An arginine on a helix of the bacterial S23 ribosomal protein stands out in this binding site: in the starting antibody Fv, all three heavy-chain CDR loops reach it.

Target sequence: MVLVKNWTDLNAWQKAHQLVIHIYKITKTYPKDELYALISQMRRASVSVAANITEGFHRETKKDRLHFYTMALTSLEEVKYYLILSKDLEYLDIKKAREIYSLTNEVGKLLRRWIQSQK

Starting Fv: VH: QVQLVQSGAEVKKPGASVKVSCKASGYTFTMYEMHWVRQAPGQGLEWMGYIDPGDGSTKYAQNFQDRVTMTRDTSISTAYMELSRLRSDDTAVYYCARPLNNYSPATFFAYWGQGTTVTVSS VL: DIVMSQSPSSLSASVGDRVTITCKSSQSILNSLNKTNYLAWYQQKPGKSPKLLIYWASILQSGVPDRFSGSGSGTDFTLTISSLQPEDFATYYCQQSYSGVTFGQGTKLEIK

Modelled complex:
């Protein structure tokens, strides 16, 4: 019923993009020996959330769209793990970790609502 | 078919609290925000805030931040708005309203309750 | 907060007239990435709840007569009724949801 012309009008995508920005900011302060390890993995996983939403939006079939949206949800769970790990390694304080973890939950909620509307 | 049915009119004294209910039917209650909008006699519409019934999170308009509490009971698909420390200028019709969709950042109120008149007088 | 200003505050018109109501926002409510405007128009009759007429500035809600139309972008928006009918006696509100939610003060339309 309501027309959505572009993935930039999805609140799930907008929140995923905000998550990506937060992950890039916090990982700038991580130890340099993590550059090609935890930093790289966190940034890749977070970008994959937004990118898979974008990719799914342009797929022709419900099956293909759900596949990409499921990959976005999976990448989101990966980011949640990295936030826990970052806190336990003391790279990220618990207050900031909880703040960003809350953002991951918001992304998941909004994406599931979008998926439901496509069924 | 989407329906929002609100509790009946209330008469209150200054300093009291009021709790208005909004029972939802015809859709999955936990999947859409529930917003509250009030209208003083002869005046325009004023947005008060929303609750997300899925996780209980809220956002309140700045003018109401310290006096309003929005809650829900998902077992009976009902949202509540409580306004405390009532003043005579809180006399208004209070509406619950649901957005057209649950996936856009824009909020367009497609469904409204019938309104609940709250009168605050000495 | 984004202030929504409507003009005029009230007007009288005859059945069959073309009527325009304007709404200005204190700042842009356009998403520049995809050129969508976060604006809605509502009709409210005495004693009734508001009714959504138009969303995304120009999209007509289901069940609304096509004599209603919306236009504008950024900060300046217009609701048009192309041929006024007796049932169009009401107060009309614009509303933004770009940042928080605010309504215009309303425009009362009286039919002569």
């Amino acid at each position: 019923m309501v027309l959505v012309k572009n993935w930039t009008d999805l609140n799930a995508w907008q929140k995923a993009h905000q998550l990506v920005i937060h992950i890039y900011k916090i990982t700038k302060t991580y130890p340099k020996d993590e550059l090609y390890a935890l930093i790289s993995q966190m940034r890749r996983a977070s970008v994959s959330v937004a990118a898979n939403i974008t990719e799914g939006f342009h797929r022709e079939t419900k099956k293909d769209r759900l596949h990409f949206y499921t990959m976005a949800l999976t990448s989101l769970e990966e980011v949640k793990y990295y936030l826990i790990l970052s806190k336990d390694l003391e790279y990220l304080d618990i207050k900031k970790a909880r703040e960003i973890y809350s953002l991951t939950n918001e992304v998941g909620k909004l994406l599931r609502r979008w998926i439901q509307s496509q069924k | 078919q989407v329906q929002l049915v609100q509790s009946g009119a209330e008469v209150k004294k200054p300093g009291a609290s009021v709790k208005v209910s909004c029972k939802a039917s015809g859709y999955t209650f936990t999947m859409y925000e529930m917003h509250w909008v009030r209208q003083a006699p002869g005046q325009g519409l004023e947005w008060m805030g929303y609750i997300d019934p899925g996780d209980g999170s809220t956002k309140y308009a700045q003018n109401f931040q310290d006096r309003v509490t929005m809650t829900r009971d998902t077992s009976i698909s009902t949202a509540y708005m409580e306004l405390s420390r009532l003043r005579s200028d809180d006399t208004a019709v209070y509406y619950c309203a649901r957005p057209l969709n649950n996936y856009s950042p824009a909020t367009f109120f497609a469904y409204w309750g019938q309104g609940t008149t709250v009168t605050v007088s000495s | 907060d984004i202030v929504m200003s409507q003009s005029p505050s009230s007007l009288s018109a005859s059945v069959g007239d073309r009527v325009t109501i304007t709404c200005k926002s204190s700042q842009s409510i356009l998403n520049s990435l995809n050129k969508t405007n976060y604006l809605a128009w509502y009709q409210q009759k005495p004693g009734k709840s508001p009714k959504l007429l138009i969303y995304w500035a120009s999209i007509l809600q289901s069940g609304v007569p096509d004599r209603f139309s919306g236009s504008g972008s950024g900060t300046d928006f217009t609701l048009t009724i192309s041929s006024l009918q007796p049932e169009d006696f009401a107060t009309y509100y614009c509303q933004q949801s770009y940042s928080g939610v605010t309504f215009g003060q309303g425009t009362k339309l009286e039919i002569k």

All structures and shifts in binding described here come from computation, and none has been checked by experiment. Residues are numbered sequentially along each chain, not by an antibody scheme.

That arginine, target Arg113, hydrogen-bonds to the backbone of heavy-chain Thr30 and Met31, pairs with heavy-chain Asp52 and lies against heavy-chain Asn102. Nearby, target Lys109 forms salt bridges with heavy-chain Asp52 and Asp55. Heavy-chain Tyr103 rests against target Val4, Trp114 and Ser117, while CDR-L1 hydrogen-bonds to target Thr8 and Asp9.

## Step 1: heavy-chain S104T

The CDR-H3 substitution S104T is expected to help greatly and gives the new running best. Serine only grazes target Asp9 and Asn11, whereas threonine makes a backbone hydrogen bond to Asn11. Light-chain Leu33 also gains contact with target Trp13, although light-chain Asn34 loses a hydrogen bond to target Thr8. The branched side chain may steady the loop in this setting.

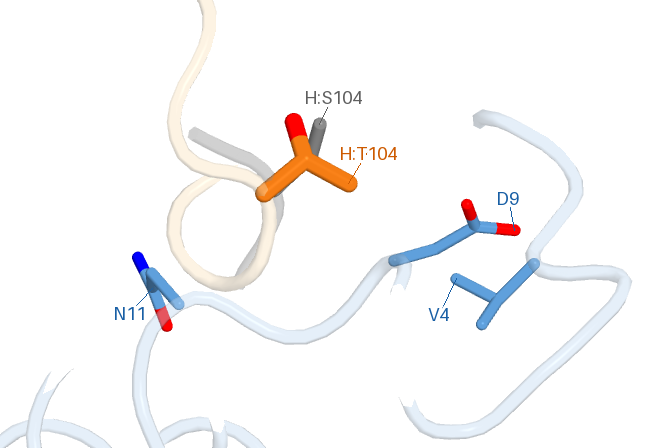
Heavy-chain S104T, with the old side chain gray, the new one orange, and target Val4, Asp9 and Asn11 blue. Only one of the repeated predictions is pictured each time, with dashes for its possible hydrogen bonds; some don't hold up in repeat predictions, and the text doesn't count them.

## Step 2: heavy-chain N101F and P105R

Together, N101F and P105R in CDR-H3 are expected to hurt badly. Position 101 shifts its contact from target Val2 to Leu3. Proline lies against target Asn11 and Gln14, but arginine keeps only Gln14, adding a hydrogen bond there. Heavy-chain Thr104 trades its bond to target Asn11 for one to the Asp9 backbone, which suggests a displaced loop.

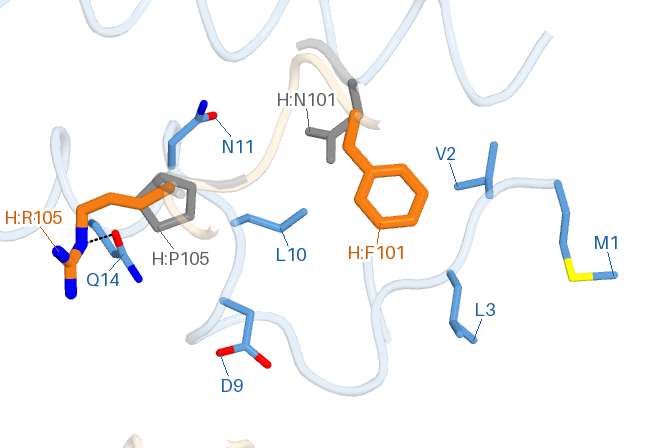
Heavy-chain N101F and P105R with target Val2, Leu3, Asn11 and Gln14.

## Step 3: heavy-chain L100Y and N102L

Pairing L100Y with N102L is expected to hurt severely. In the running best, these CDR-H3 positions touch target Val2 and Arg113, respectively. The variant cannot be placed reliably on the target, so no new contacts explain the loss.

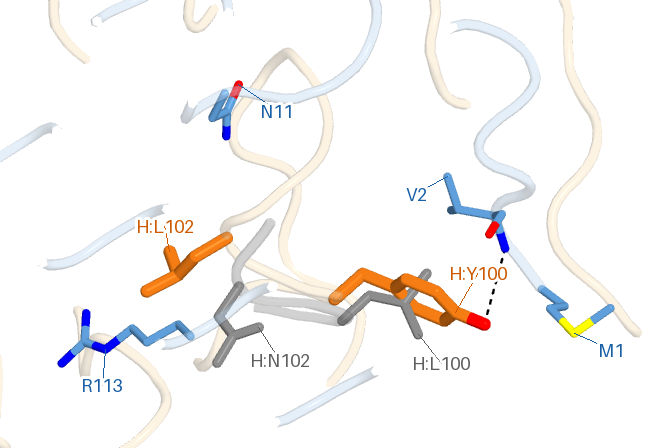
Heavy-chain L100Y and N102L with target Met1, Val2, Asn11 and Arg113.

## Step 4: heavy-chain N102D

On its own, N102D is expected to hurt greatly. Asparagine lies against target Arg113, so an acid might seem a natural partner, yet no dependable complex emerges. Because the two side chains are nearly the same size, the position probably needs the amide's neutrality or its hydrogen-bond donor.

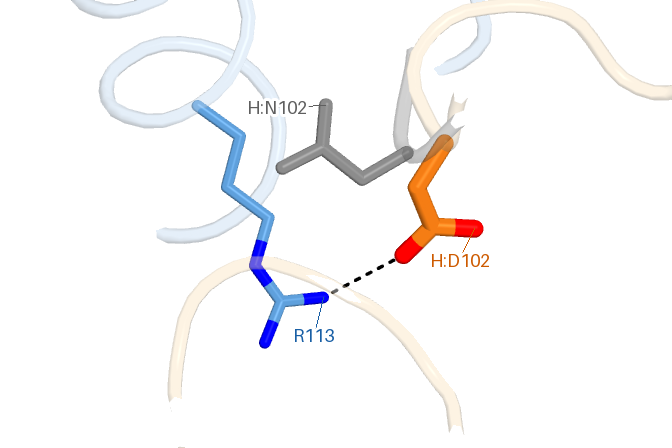
Heavy-chain N102D beside target Arg113.

## Step 5: heavy-chain D55E and L100V

The combination of D55E and L100V is expected to hurt. In CDR-H2, glutamate keeps the salt bridge to target Lys109 and stays near the like-charged Glu106, but now lies against the lysine as heavy-chain Asp52 loses that packing. The shorter valine gives up target Val2, and light-chain Leu33 leaves target Trp13. Either substitution could contribute.

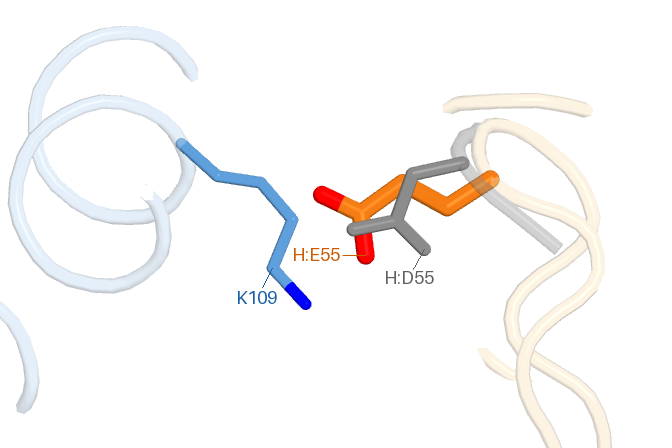
Heavy-chain D55E beside target Lys109.

## Step 6: heavy-chain L100V and light-chain Y38F

Heavy-chain L100V with light-chain Y38F is expected to make little difference, and the running best stands. Valine exchanges leucine's contact with target Val2 for a glancing one with Leu3. In CDR-L1, phenylalanine loses tyrosine's faint touch on target Gln14. Tolerance of valine here hints that D55E is the costlier half of step 5.

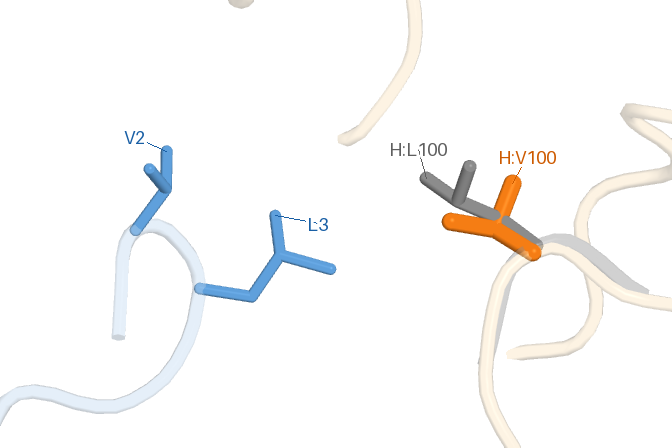
Heavy-chain L100V with target Val2 and Leu3.

## Step 7: heavy-chain G54R and N102Q

G54R and N102Q together are expected to hurt badly. Beforehand, Gly54 in CDR-H2 skims target Arg113 and Asn102 rests against it; afterwards, the binding arrangement is uncertain. Repulsion between arginines or an overlong amide could be responsible, but neither is isolated.

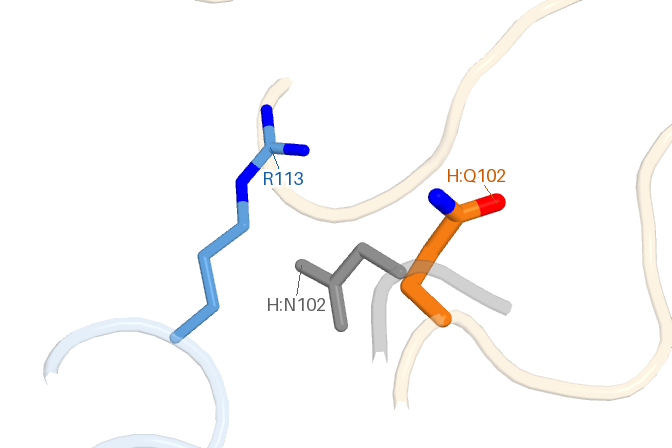
Heavy-chain N102Q beside target Arg113.

## Step 8: heavy-chain G54Q and P105R

G54Q with P105R is expected to help, and both enter the running best. Unlike glycine, glutamine reaches along target Lys109 and hydrogen-bonds to Arg113, engaging the basic patch without adding positive charge. Arginine keeps proline's contacts with target Asn11 and Gln14, adds Asp9 and Leu10, and bonds to the backbones of Thr8 and Asp9. Contacts with target Trp13 and Gln116 are lost elsewhere. P105R also appears in step 2, so its effect may depend on its partner, or glutamine may supply the gain.

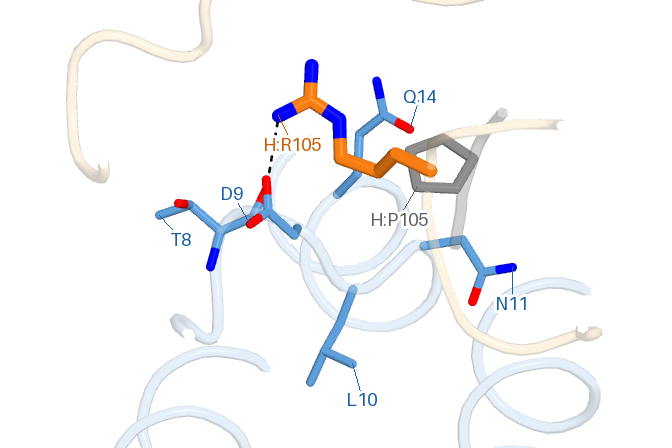
Heavy-chain P105R with target Thr8, Asp9, Leu10, Asn11 and Gln14.

## Step 9: heavy-chain M31K and D52Q

Introducing M31K and D52Q is expected to hurt severely. Met31 in CDR-H1 normally lies against target Arg113, and Asp52 bridges to both that residue and target Lys109. The variant has no trustworthy placement, but removing an acid and adding a lysine plausibly spoils the charge match.

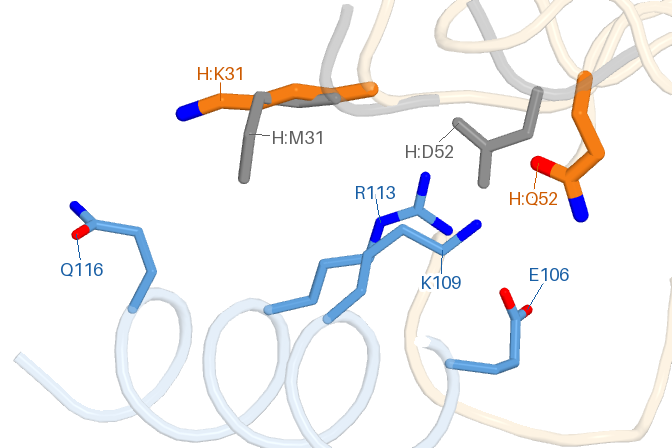
Heavy-chain M31K and D52Q with target Glu106, Lys109, Arg113 and Gln116.

## Step 10: heavy-chain M31D and N102D

Two added acids, M31D and N102D, are expected to hurt. Asp31 retains the backbone bond to target Arg113 but loses methionine's packing. Asp102 still touches that arginine, while its backbone bond to target Asn11 disappears. Neither acid forms a salt bridge, so being close to a positive charge appears insufficient.

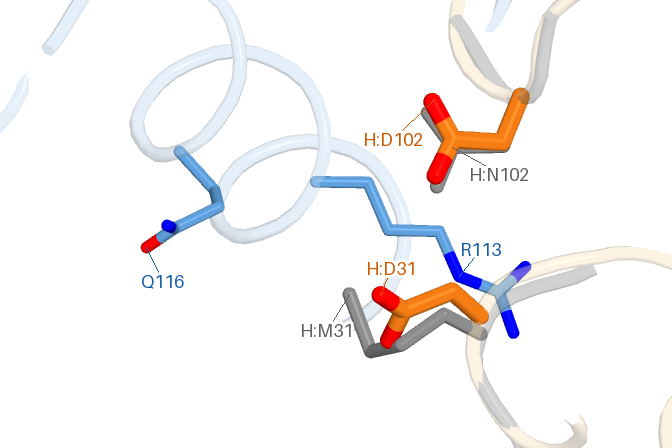
Heavy-chain M31D and N102D with target Arg113 and Gln116.

## Step 11: heavy-chain M31Y and T104S

Binding is expected to stay about the same with M31Y and T104S, and neither is kept. Tyrosine loses the packing against target Arg113 but preserves the backbone bond. Serine now holds the same backbone bond to target Asn11 as threonine. The loop may no longer need threonine's support, or the two substitutions may offset each other.

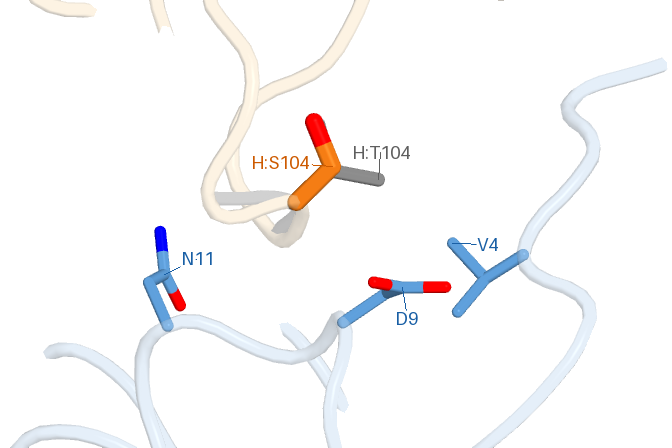
Heavy-chain T104S with target Val4, Asp9 and Asn11.

## Step 12: heavy-chain Q54G and D55I

Q54G combined with D55I is expected to hurt greatly. Glycine makes a backbone bond to target Lys109 but surrenders glutamine's bond to Arg113. Isoleucine touches target Glu106 and Lys109 without replacing aspartate's salt bridge, and heavy-chain Asp52 loses its own bridge to the lysine. Stripping that lysine of both acidic partners is a likely cost.

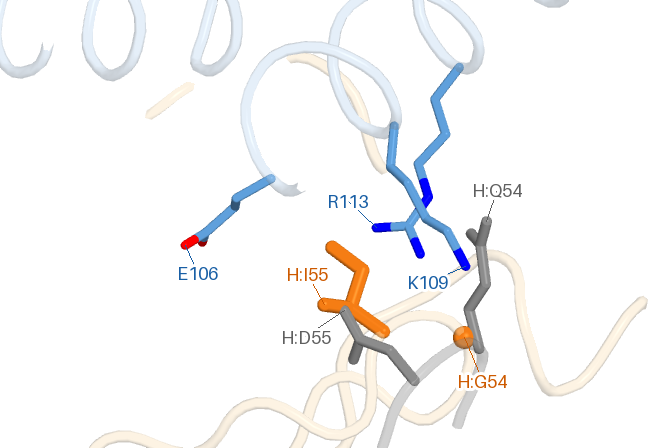
Heavy-chain Q54G and D55I with target Glu106, Lys109 and Arg113.

## Step 13: heavy-chain N101H and light-chain Y38W

Heavy-chain N101H and light-chain Y38W are expected to hurt badly. Asparagine's contact with target Val2 and tyrosine's hydrogen bond to target Asp9 both vanish, and neither new ring finds a stable partner. Heavy-chain Arg105 also lets go of target Thr8 and Asp9, suggesting that the added bulk disturbs neighboring contacts.

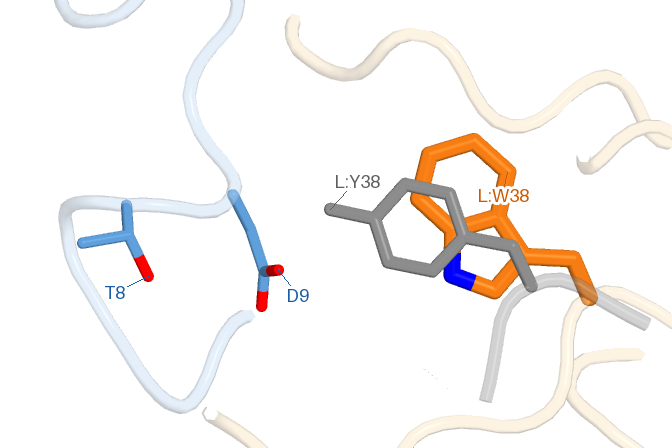
Light-chain Y38W with target Thr8 and Asp9.

## Step 14: heavy-chain Y103L

The single substitution Y103L is expected to hurt severely. Leucine keeps the backbone pairing with target Asn11, still touches Trp114 and Ser117, and adds Arg113. However, it loses target Val4 and the hydrogen bond to the Val2 backbone, while heavy-chain Met31 loses its bond to target Arg113. Tyrosine's long, hydroxyl-tipped ring seems suited to spanning the helix and the target's N-terminal loop.

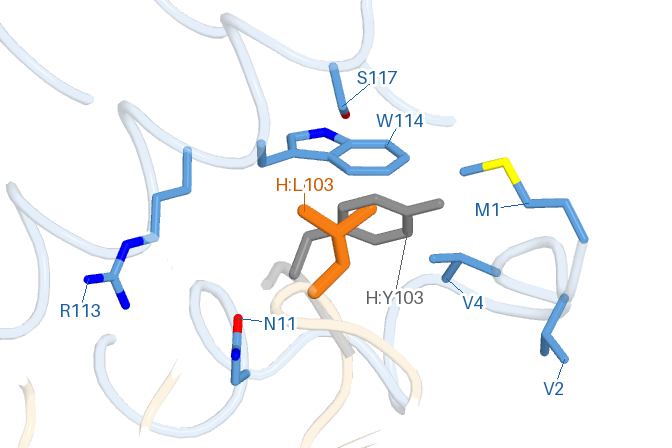
Heavy-chain Y103L with target Val2, Val4, Asn11, Arg113, Trp114 and Ser117.

## Step 15: heavy-chain R105P and light-chain T36R

Heavy-chain R105P with light-chain T36R is expected to help, and both are carried forward. Proline retreats to target Asn11 and Gln14. In CDR-L1, arginine replaces threonine's hydrogen bond to target Asp9 with a salt bridge and reaches the backbones of Val2 and Leu3, despite lying against the like-charged Lys5. Light-chain Asn31 loses bonds to target Thr8 and Asp9. An arginine may serve this region better from the light chain, though the substitutions are not tested separately.

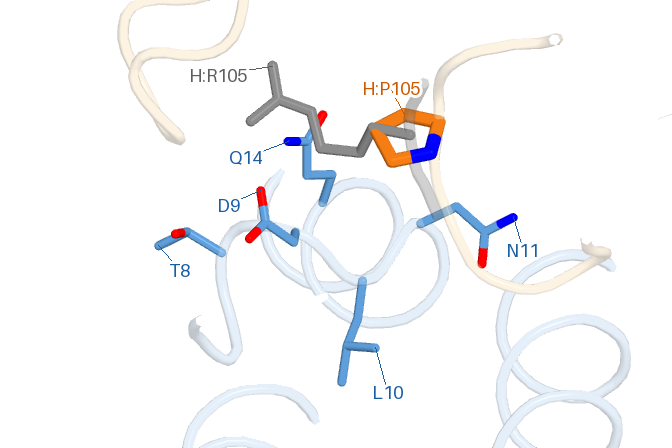
Heavy-chain R105P with target Thr8, Asp9, Leu10, Asn11 and Gln14.

## The best design and what the target favors

The step 15 variant ranks highest, carrying heavy-chain G54Q and S104T and light-chain T36R. It is predicted to bind far better than the start, with a confidently modelled interface.

Final Fv: VH: QVQLVQSGAEVKKPGASVKVSCKASGYTFTMYEMHWVRQAPGQGLEWMGYIDPQDGSTKYAQNFQDRVTMTRDTSISTAYMELSRLRSDDTAVYYCARPLNNYTPATFFAYWGQGTTVTVSS VL: DIVMSQSPSSLSASVGDRVTITCKSSQSILNSLNKRNYLAWYQQKPGKSPKLLIYWASILQSGVPDRFSGSGSGTDFTLTISSLQPEDFATYYCQQSYSGVTFGQGTKLEIK

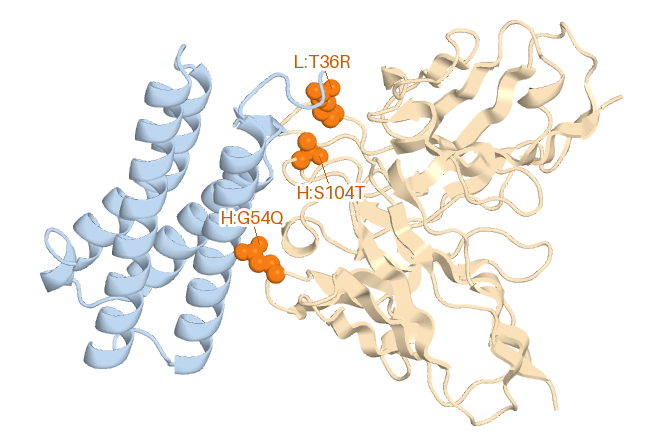
The final complex, with the target pale blue, the binder pale orange and side chains that differ from the start as orange spheres.

Around target Lys109 and Arg113, the predictions favor short acids at heavy-chain 52 and 55, a neutral glutamine at 54, and backbone hydrogen bonds from 30 and 31. In CDR-H3, they favor Asn102 against the target arginine, aromatic Tyr103 across target Val4 and Trp114, and a backbone bond from 104 to target Asn11, with threonine the safer choice. Both proline and arginine at heavy-chain 105 appear in improved designs. Target Asp9 and the N-terminal backbone suit hydrogen-bond donors from CDR-L1, including light-chain Arg36.

The clearest things to avoid are aspartate at heavy-chain 102 and leucine at 103. Paired substitutions also argue, less directly, against removing the CDR-H2 acids, placing positive charges at heavy-chain 31 or 54, and putting larger rings at heavy-chain 101 or light-chain 38.